Client: How does a binder grip a site where small hydrophobic patches lie among lysines, arginines and acidic side chains? My target is a Schlafen AlbA-2 domain-containing protein from Cyanophyceae.

Target sequence: MINLETLDHWLLAPTETERLEFKEAKQQFNQTKLLKYCVALSNEGGGYIVLGVTDKRPRQVVGSQAWSTAEALNGIKADIFHKLRFRVDITELQHANGRVLVFDVPPRPVGQIGI

Starting binder: QVRFRSRSRFKFSEDQLDFFKELVKEPFDPDDLSSDGRRIGYGLRIERDKKTGEYYLTTYRYIKDDQ

Folding the sequences together gives this model.
């Protein structure tokens, strides 16, 4: 389960894994870039896209308003499934320094098209 | 210079070709860092199996020599 303890651990550890993508995305994040990262992470064995965190060291929470409504979150989940044929879990975290949005990308596409 | 590390391929049908052609035009940001401070870049590539005609998205990665 992804929670604030998970996030705090990620912020403290140096990222040496290709499976964590930190992006500030303070106001918005490009949907086409999101889909690219989902494909890339899925092909590399799965991973996480973390919005609202600095993409340079030191890793700091700055907050993100990307997909900030329930309608927007449901919309991007549906679009990911429609375009990529796999489901991505999305977790919102309310950190002391801002909102963090986490996309949990599975290791492989599901369905016949995305074997 | 390019280090290819895709463990699997994302197969897609021809009716999605125009969508994926646009998808692969977006460059990746080199946000990952190696343990020695080098940055890691990612790329997507559309490949077609010439024997079967099937389409795939593959991921490749490379290490950039910059700070």

Consultant: It has to cover those patches while leaving nearby charges with partners or water. The structures and binding effects here are computed rather than measured, so they may be mistaken. Each trial is compared with the parent sequence, the best design so far.

Client: Is F19L expected to increase the binder's affinity for the target?

Consultant: Yes, a large increase is expected. In the binder's helix, Phe19 lies against target Leu35 and Lys83, while Leu19 keeps only Lys83. The pose shifts: the binder gives up packing against target Leu84, but gains contacts with target Asn43 and Lys33 and a hydrogen bond from its Leu23 backbone to target Lys36. The smaller side chain may let the helix settle better. F19L joins the parent sequence.

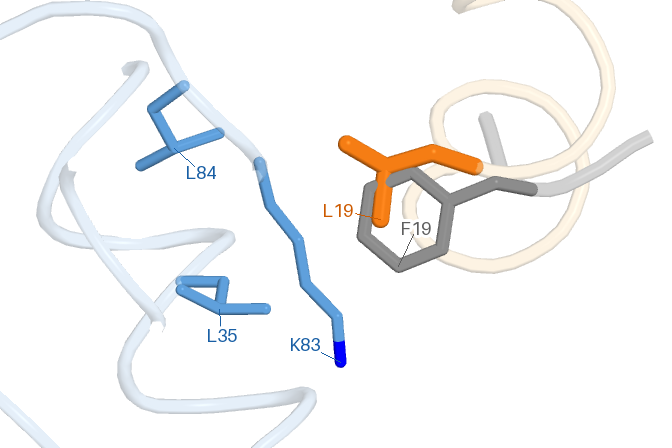
F19L with target Leu35, Lys83 and Leu84, showing the old side chain in gray, the new in orange and target residues in blue. These views use one predicted model apiece and draw its polar contacts as dashes; only those that persist from model to model count as bonds in the text.

Client: Would S35R hurt how this binder sticks to the target?

Consultant: Yes, it's predicted to hurt. Binder Ser35, in a loop, touches target Pro14 and hydrogen-bonds with the target's Glu18 backbone and Arg57. Arginine trades these for packing against target Leu20, and is probably too long for that close polar fit. Serine stays.

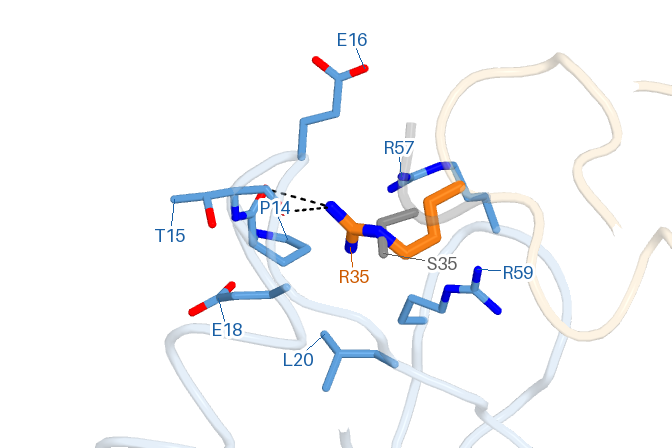
S35R near target Pro14, Glu18, Leu20 and Arg57, with the old binder overlaid on the new pose.

Client: Say we engineer F10Y into the binder. Gain, loss, or no real change in binding?

Consultant: A predicted loss. Phe10, on the binder's first strand, contacts target Val39, Asn43, Arg108 and Ile113; tyrosine retains only Arg108. Binder Asp32 also loses target Lys23 and Tyr37. The added hydroxyl may suit this partly hydrophobic spot poorly, and the mutation is dropped.

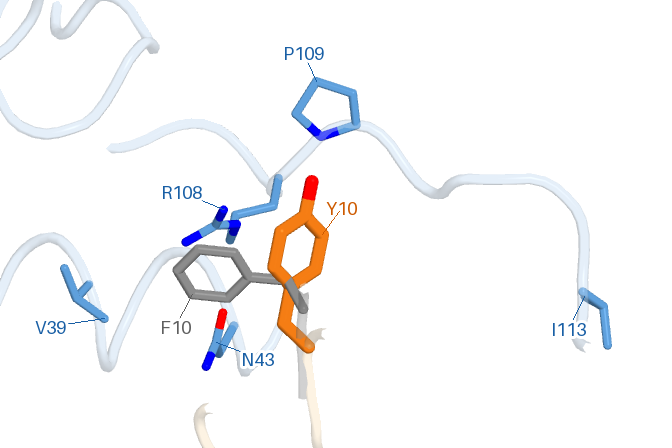
F10Y with target Val39, Asn43, Arg108 and Ile113.

Client: Is F10Y together with F20L and E22N expected to increase affinity?

Consultant: No, a large decrease is expected. In the parent sequence, helix residues Phe20 and Glu22 only graze target Leu84 and Thr32, respectively. The mutant cannot be placed reliably on the target, so I can't describe new contacts or apportion the blame. None of these is kept.

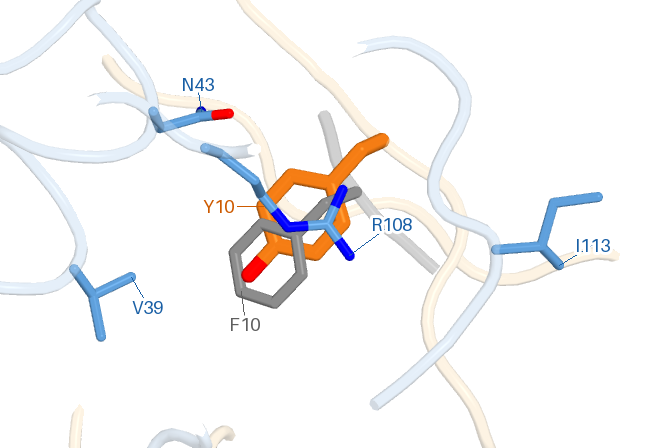
F10Y, one of this trial's mutations, with target Val39, Asn43, Arg108 and Ile113.

Client: Would R5T hurt binding?

Consultant: Yes, it's predicted to, so Arg5 stays. Neither residue at this first-strand position holds a steady target contact. Binder Ser35 loses its hydrogen bond to the target's Glu18 backbone, but nothing local explains why.

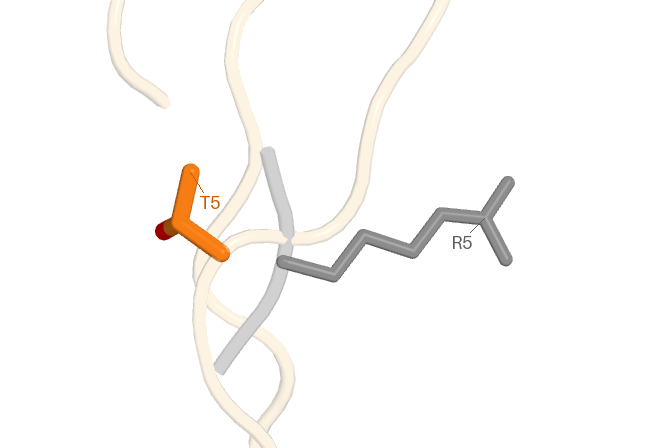
R5T, with no target residue close enough to draw.

Client: Say we combine F10A, E26V and Y42R. Gain, loss, or no real change?

Consultant: A predicted gain. On the binder's third strand, Tyr42 hydrogen-bonds to target Glu21 and rests against target Tyr37 and Ala40; Arg42 instead forms salt bridges with target Glu21 and Glu44. Binder Ala10 gives up most of the phenylalanine's packing, while Val26 in the binder's loop keeps target Thr32, Lys33 and the backbone bond to Lys36. A positive charge between acids is a plausible benefit, though no mutation is tested alone. All three are carried forward.

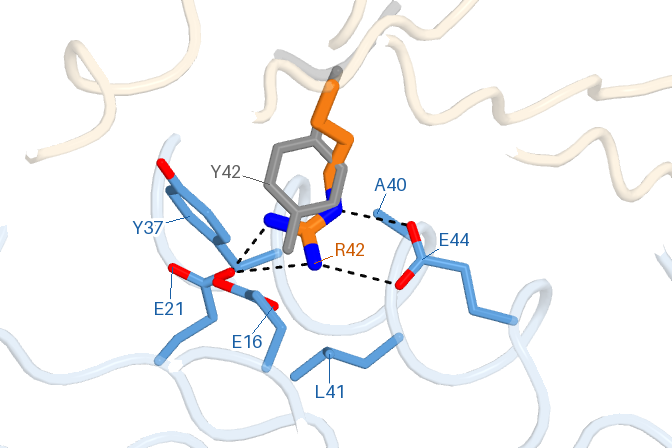
Y42R with target Glu21, Tyr37, Ala40 and Glu44.

Client: Are L23K, S35D and L57M expected to increase affinity?

Consultant: No, a large decrease is expected. In the parent sequence, Leu23 meets target Leu35, Ser35 brushes target Arg57, and Leu57 on the fourth strand meets target Val39. The mutant has no trustworthy modelled placement. Putting lysine at a hydrophobic contact could be costly, but the cause is unresolved. The set is discarded.

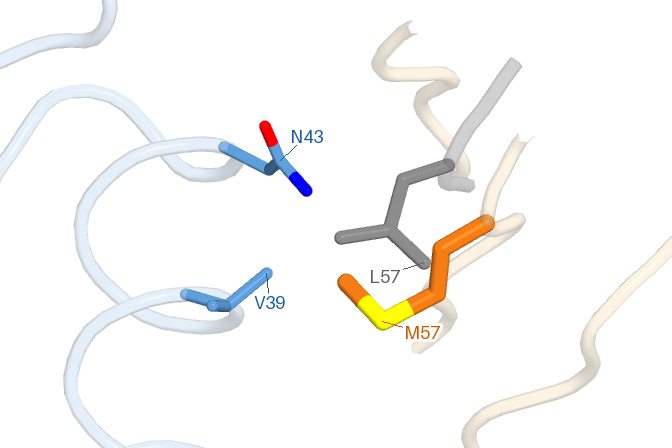
L57M with target Val39 and Asn43.

Client: Would V24E hurt how the binder sticks?

Consultant: No, it's actually predicted to help. Binder Val24, in the helix, bonds through its backbone to target Lys36, which Glu24 only skims. Elsewhere, binder Ser8 gains a hydrogen bond to the target's Asn43 backbone, and the binder's Leu33 backbone bonds to target Thr15, although binder Asp29 approaches the like charge of target Asp55. Glutamate may suit the lysine-rich surroundings, or the benefit may be indirect. V24E enters the parent sequence.

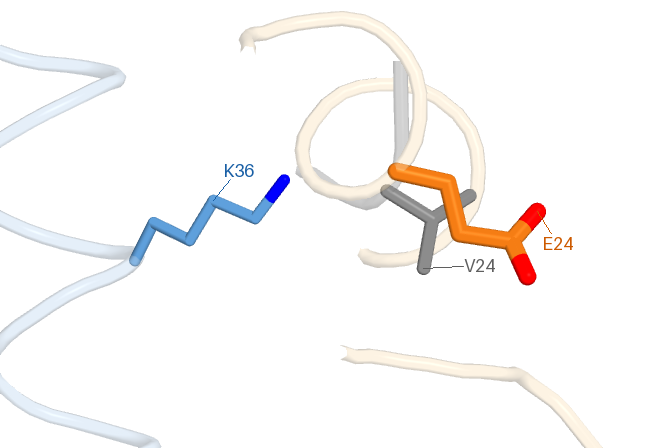
V24E with target Lys36.

Client: Say we introduce F4L. Gain, loss, or no real change?

Consultant: No real change is predicted. Neither side chain at this first-strand position steadily engages the target, so the ring seems to matter little. The binder keeps Phe4.

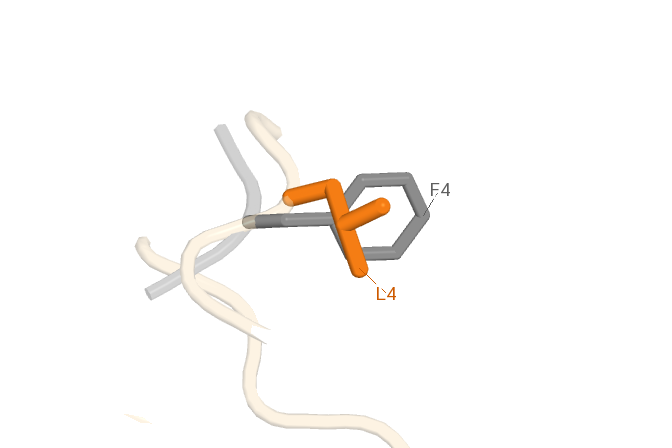
F4L, with no target residue near enough to show.

Client: Is F4L combined with K21R and E24A expected to raise affinity?

Consultant: No, a large drop is expected. Binder position 4 and helix position 21 have no steady target contact before or after, and Ala24 loses the light touch on target Lys36. Binder Ser6 and Ser8 rearrange around target Asn43, and binder Gln16 loses its bond to the target's Lys83 backbone. The damage may lie in those distant changes. The parent sequence stands.

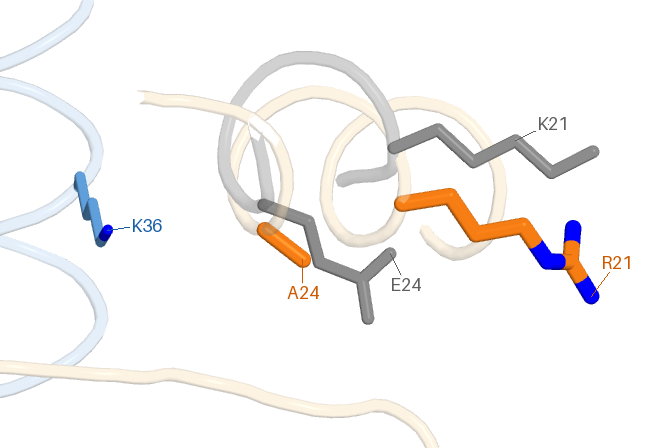
E24A and K21R with target Lys36.

Client: Would R5Y hurt binding?

Consultant: No, the prediction is for no real effect. Binder Arg5 now leans on target Glu16, and tyrosine lets go of it, suggesting that this contact contributes little. Arginine remains.

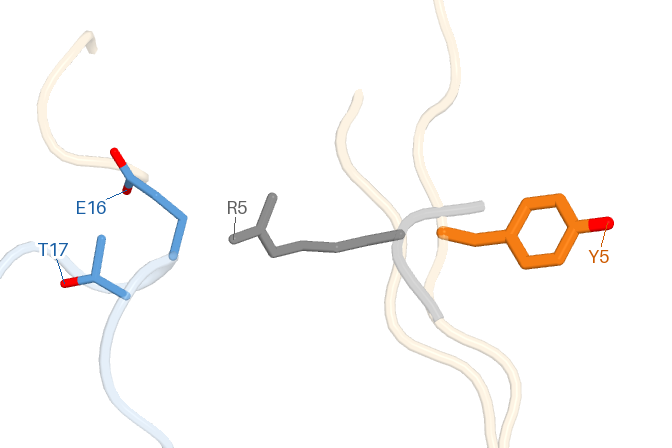
R5Y with target Glu16 and Thr17.

Client: Suppose we make S8Y. Gain, loss, or no real change?

Consultant: A computed loss. Ser8, on the binder's first strand, hydrogen-bonds to the target's Asn43 backbone. Tyrosine lies against target Asn43 and Glu44 without that bond, and binder Asp32 loses its salt bridge to target Arg59. Serine's short reach probably puts the hydroxyl where it is useful, and it stays.

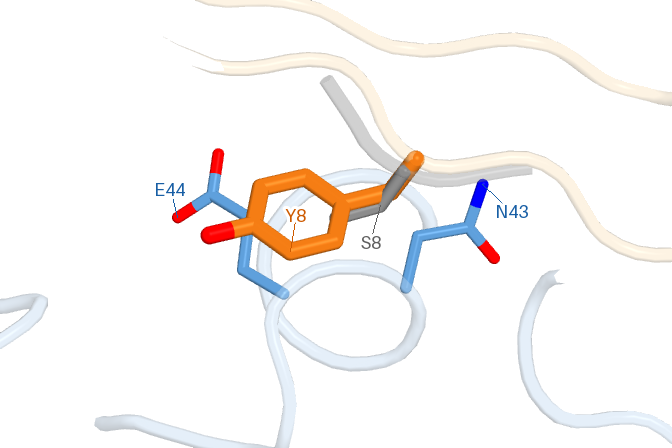
S8Y with target Asn43 and Glu44.

Client: Is K11R expected to increase affinity?

Consultant: No, no change is expected. Binder Lys11, on the same strand, brushes target Arg108 and Ile113, and arginine brushes only Arg108. Binder Asp29 loses some packing against target Lys23, apparently at little cost. This peripheral swap preserves the charge and is not adopted.

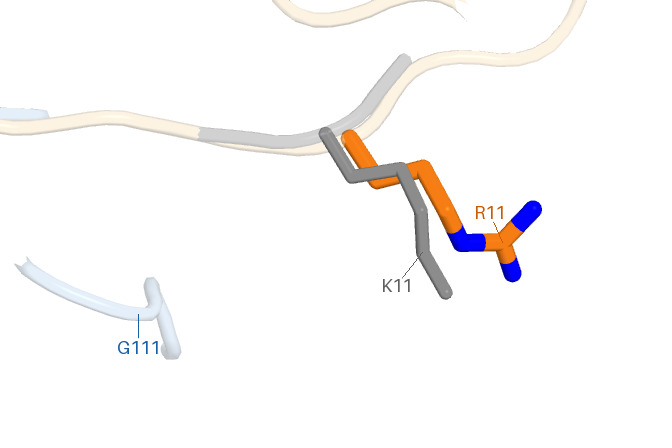
K11R with target Gly111.

Client: Would K21R, E24A and D32K together hurt binding?

Consultant: No, they're predicted to have no real effect. On the binder's second strand, Asp32 pairs with target Arg59; Lys32 instead pairs with target Glu21 and Asp55 and bonds to the target's Leu20 backbone. Binder Arg21 makes no steady contact, Ala24 still grazes target Lys36, and binder Leu33 loses its bond to target Thr15. Either charge finds partners here, though gains and losses could be cancelling. The parent sequence is unchanged.

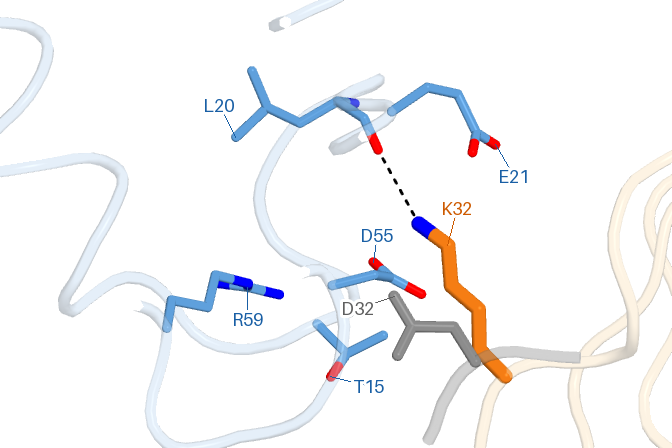
D32K with target Thr15, Leu20, Glu21, Asp55 and Arg59.

Client: Say we engineer in D29E. Gain, loss, or no real change?

Consultant: A predicted loss. In this binder loop, both acids form salt bridges with target Lys23 and Lys33 and a backbone bond to target Tyr37. However, binder Leu33 and Ser35 lose hydrogen bonds to target Thr15 and Glu16, respectively. The extra methylene may displace the neighbouring stretch of chain. Aspartate is retained.

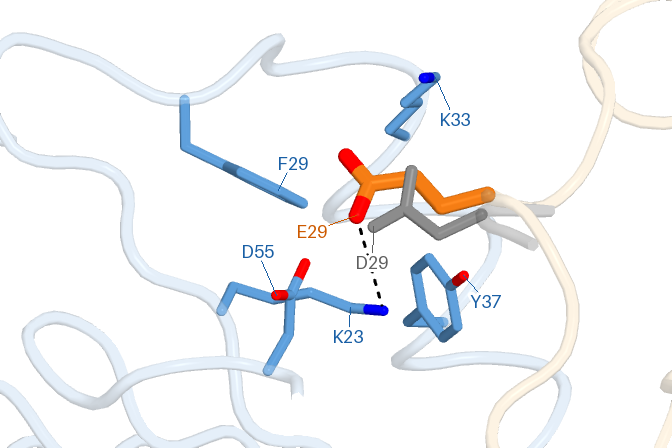
D29E with target Lys23, Lys33, Tyr37 and Asp55.

Client: Is L57F expected to increase affinity?

Consultant: No, it's expected to stay about the same. Both binder residues cover target Val39. Phenylalanine trades a backbone hydrogen bond to target Asn43 for packing against it, while binder Thr59 gains a bond to target Glu44. These exchanges may balance, and leucine stays.

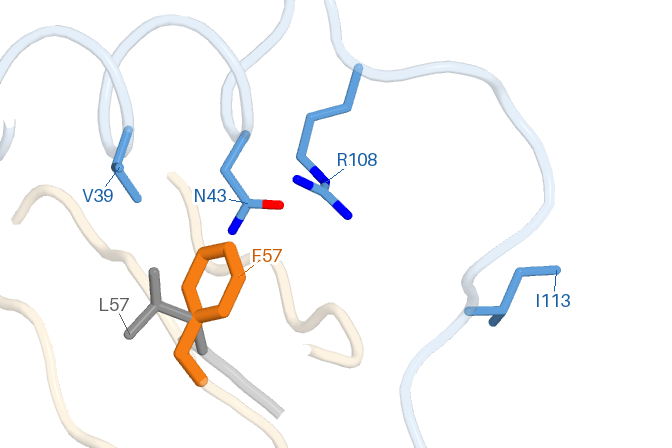
L57F with target Val39, Asn43, Arg108 and Ile113.

Client: Would S13M hurt how the binder sticks?

Consultant: Yes, it's predicted to hurt badly. Neither residue steadily contacts the target, yet the pose shifts: binder Ser8 loses its hold on target Asn43, and binder Leu23 its packing against target Lys36. Serine may help shape the loop leading into the binder's helix, though the contacts don't establish that. The mutation is rejected.

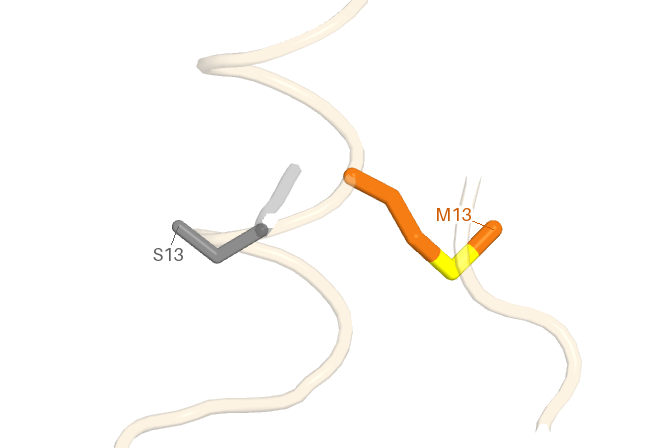
S13M, with the old binder overlaid on the new pose and no target residue close enough to draw.

Client: Which design comes out best overall?

Consultant: The one carrying F10A, F19L, V24E, E26V and Y42R. It is predicted to bind far better than the starting design, with a confidently modelled interface.

Final sequence: QVRFRSRSRAKFSEDQLDLFKELEKVPFDPDDLSSDGRRIGRGLRIERDKKTGEYYLTTYRYIKDDQ

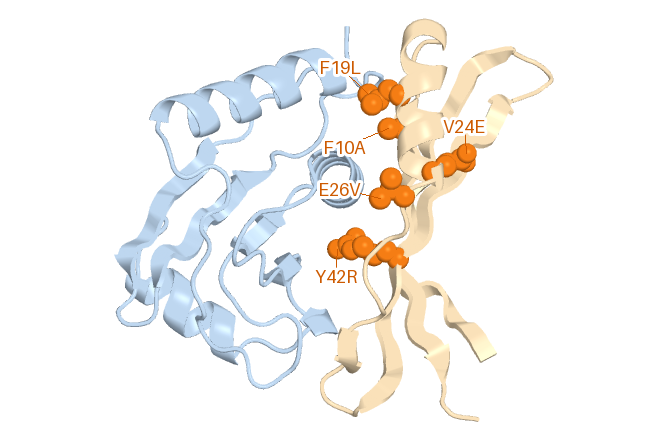
The final complex, with the target in pale blue, the binder in pale orange and side chains that differ from the start as orange spheres.

Client: So what does this target want from a binder?

Consultant: The predictions favor a hydrophobic centre, with binder Leu23, Val26, Phe28, Leu44 and Leu57 covering the target helix from Thr32 to Ala40. They prefer leucine to phenylalanine at binder position 19, beside target Lys83, while position 57 accepts either.

Around that centre they favor matched charges and short polar side chains. Binder Asp29 pairs with target Lys23 and Lys33, and binder Arg42, supported only as part of a combination, with target Glu21 and Glu44. Glutamate is preferred to valine at binder position 24. Binder Ser8 and Thr59 hydrogen-bond to target Asn43, binder Ser35 to target Glu16, and binder Gln16 to the target's Lys83 backbone.

In the binder, the predictions argue against bulky replacements for Ser8 or Ser35, tyrosine at position 10 and a longer acid at 29. They also disfavor threonine at 5 and methionine at 13, even though neither makes steady contact with the target.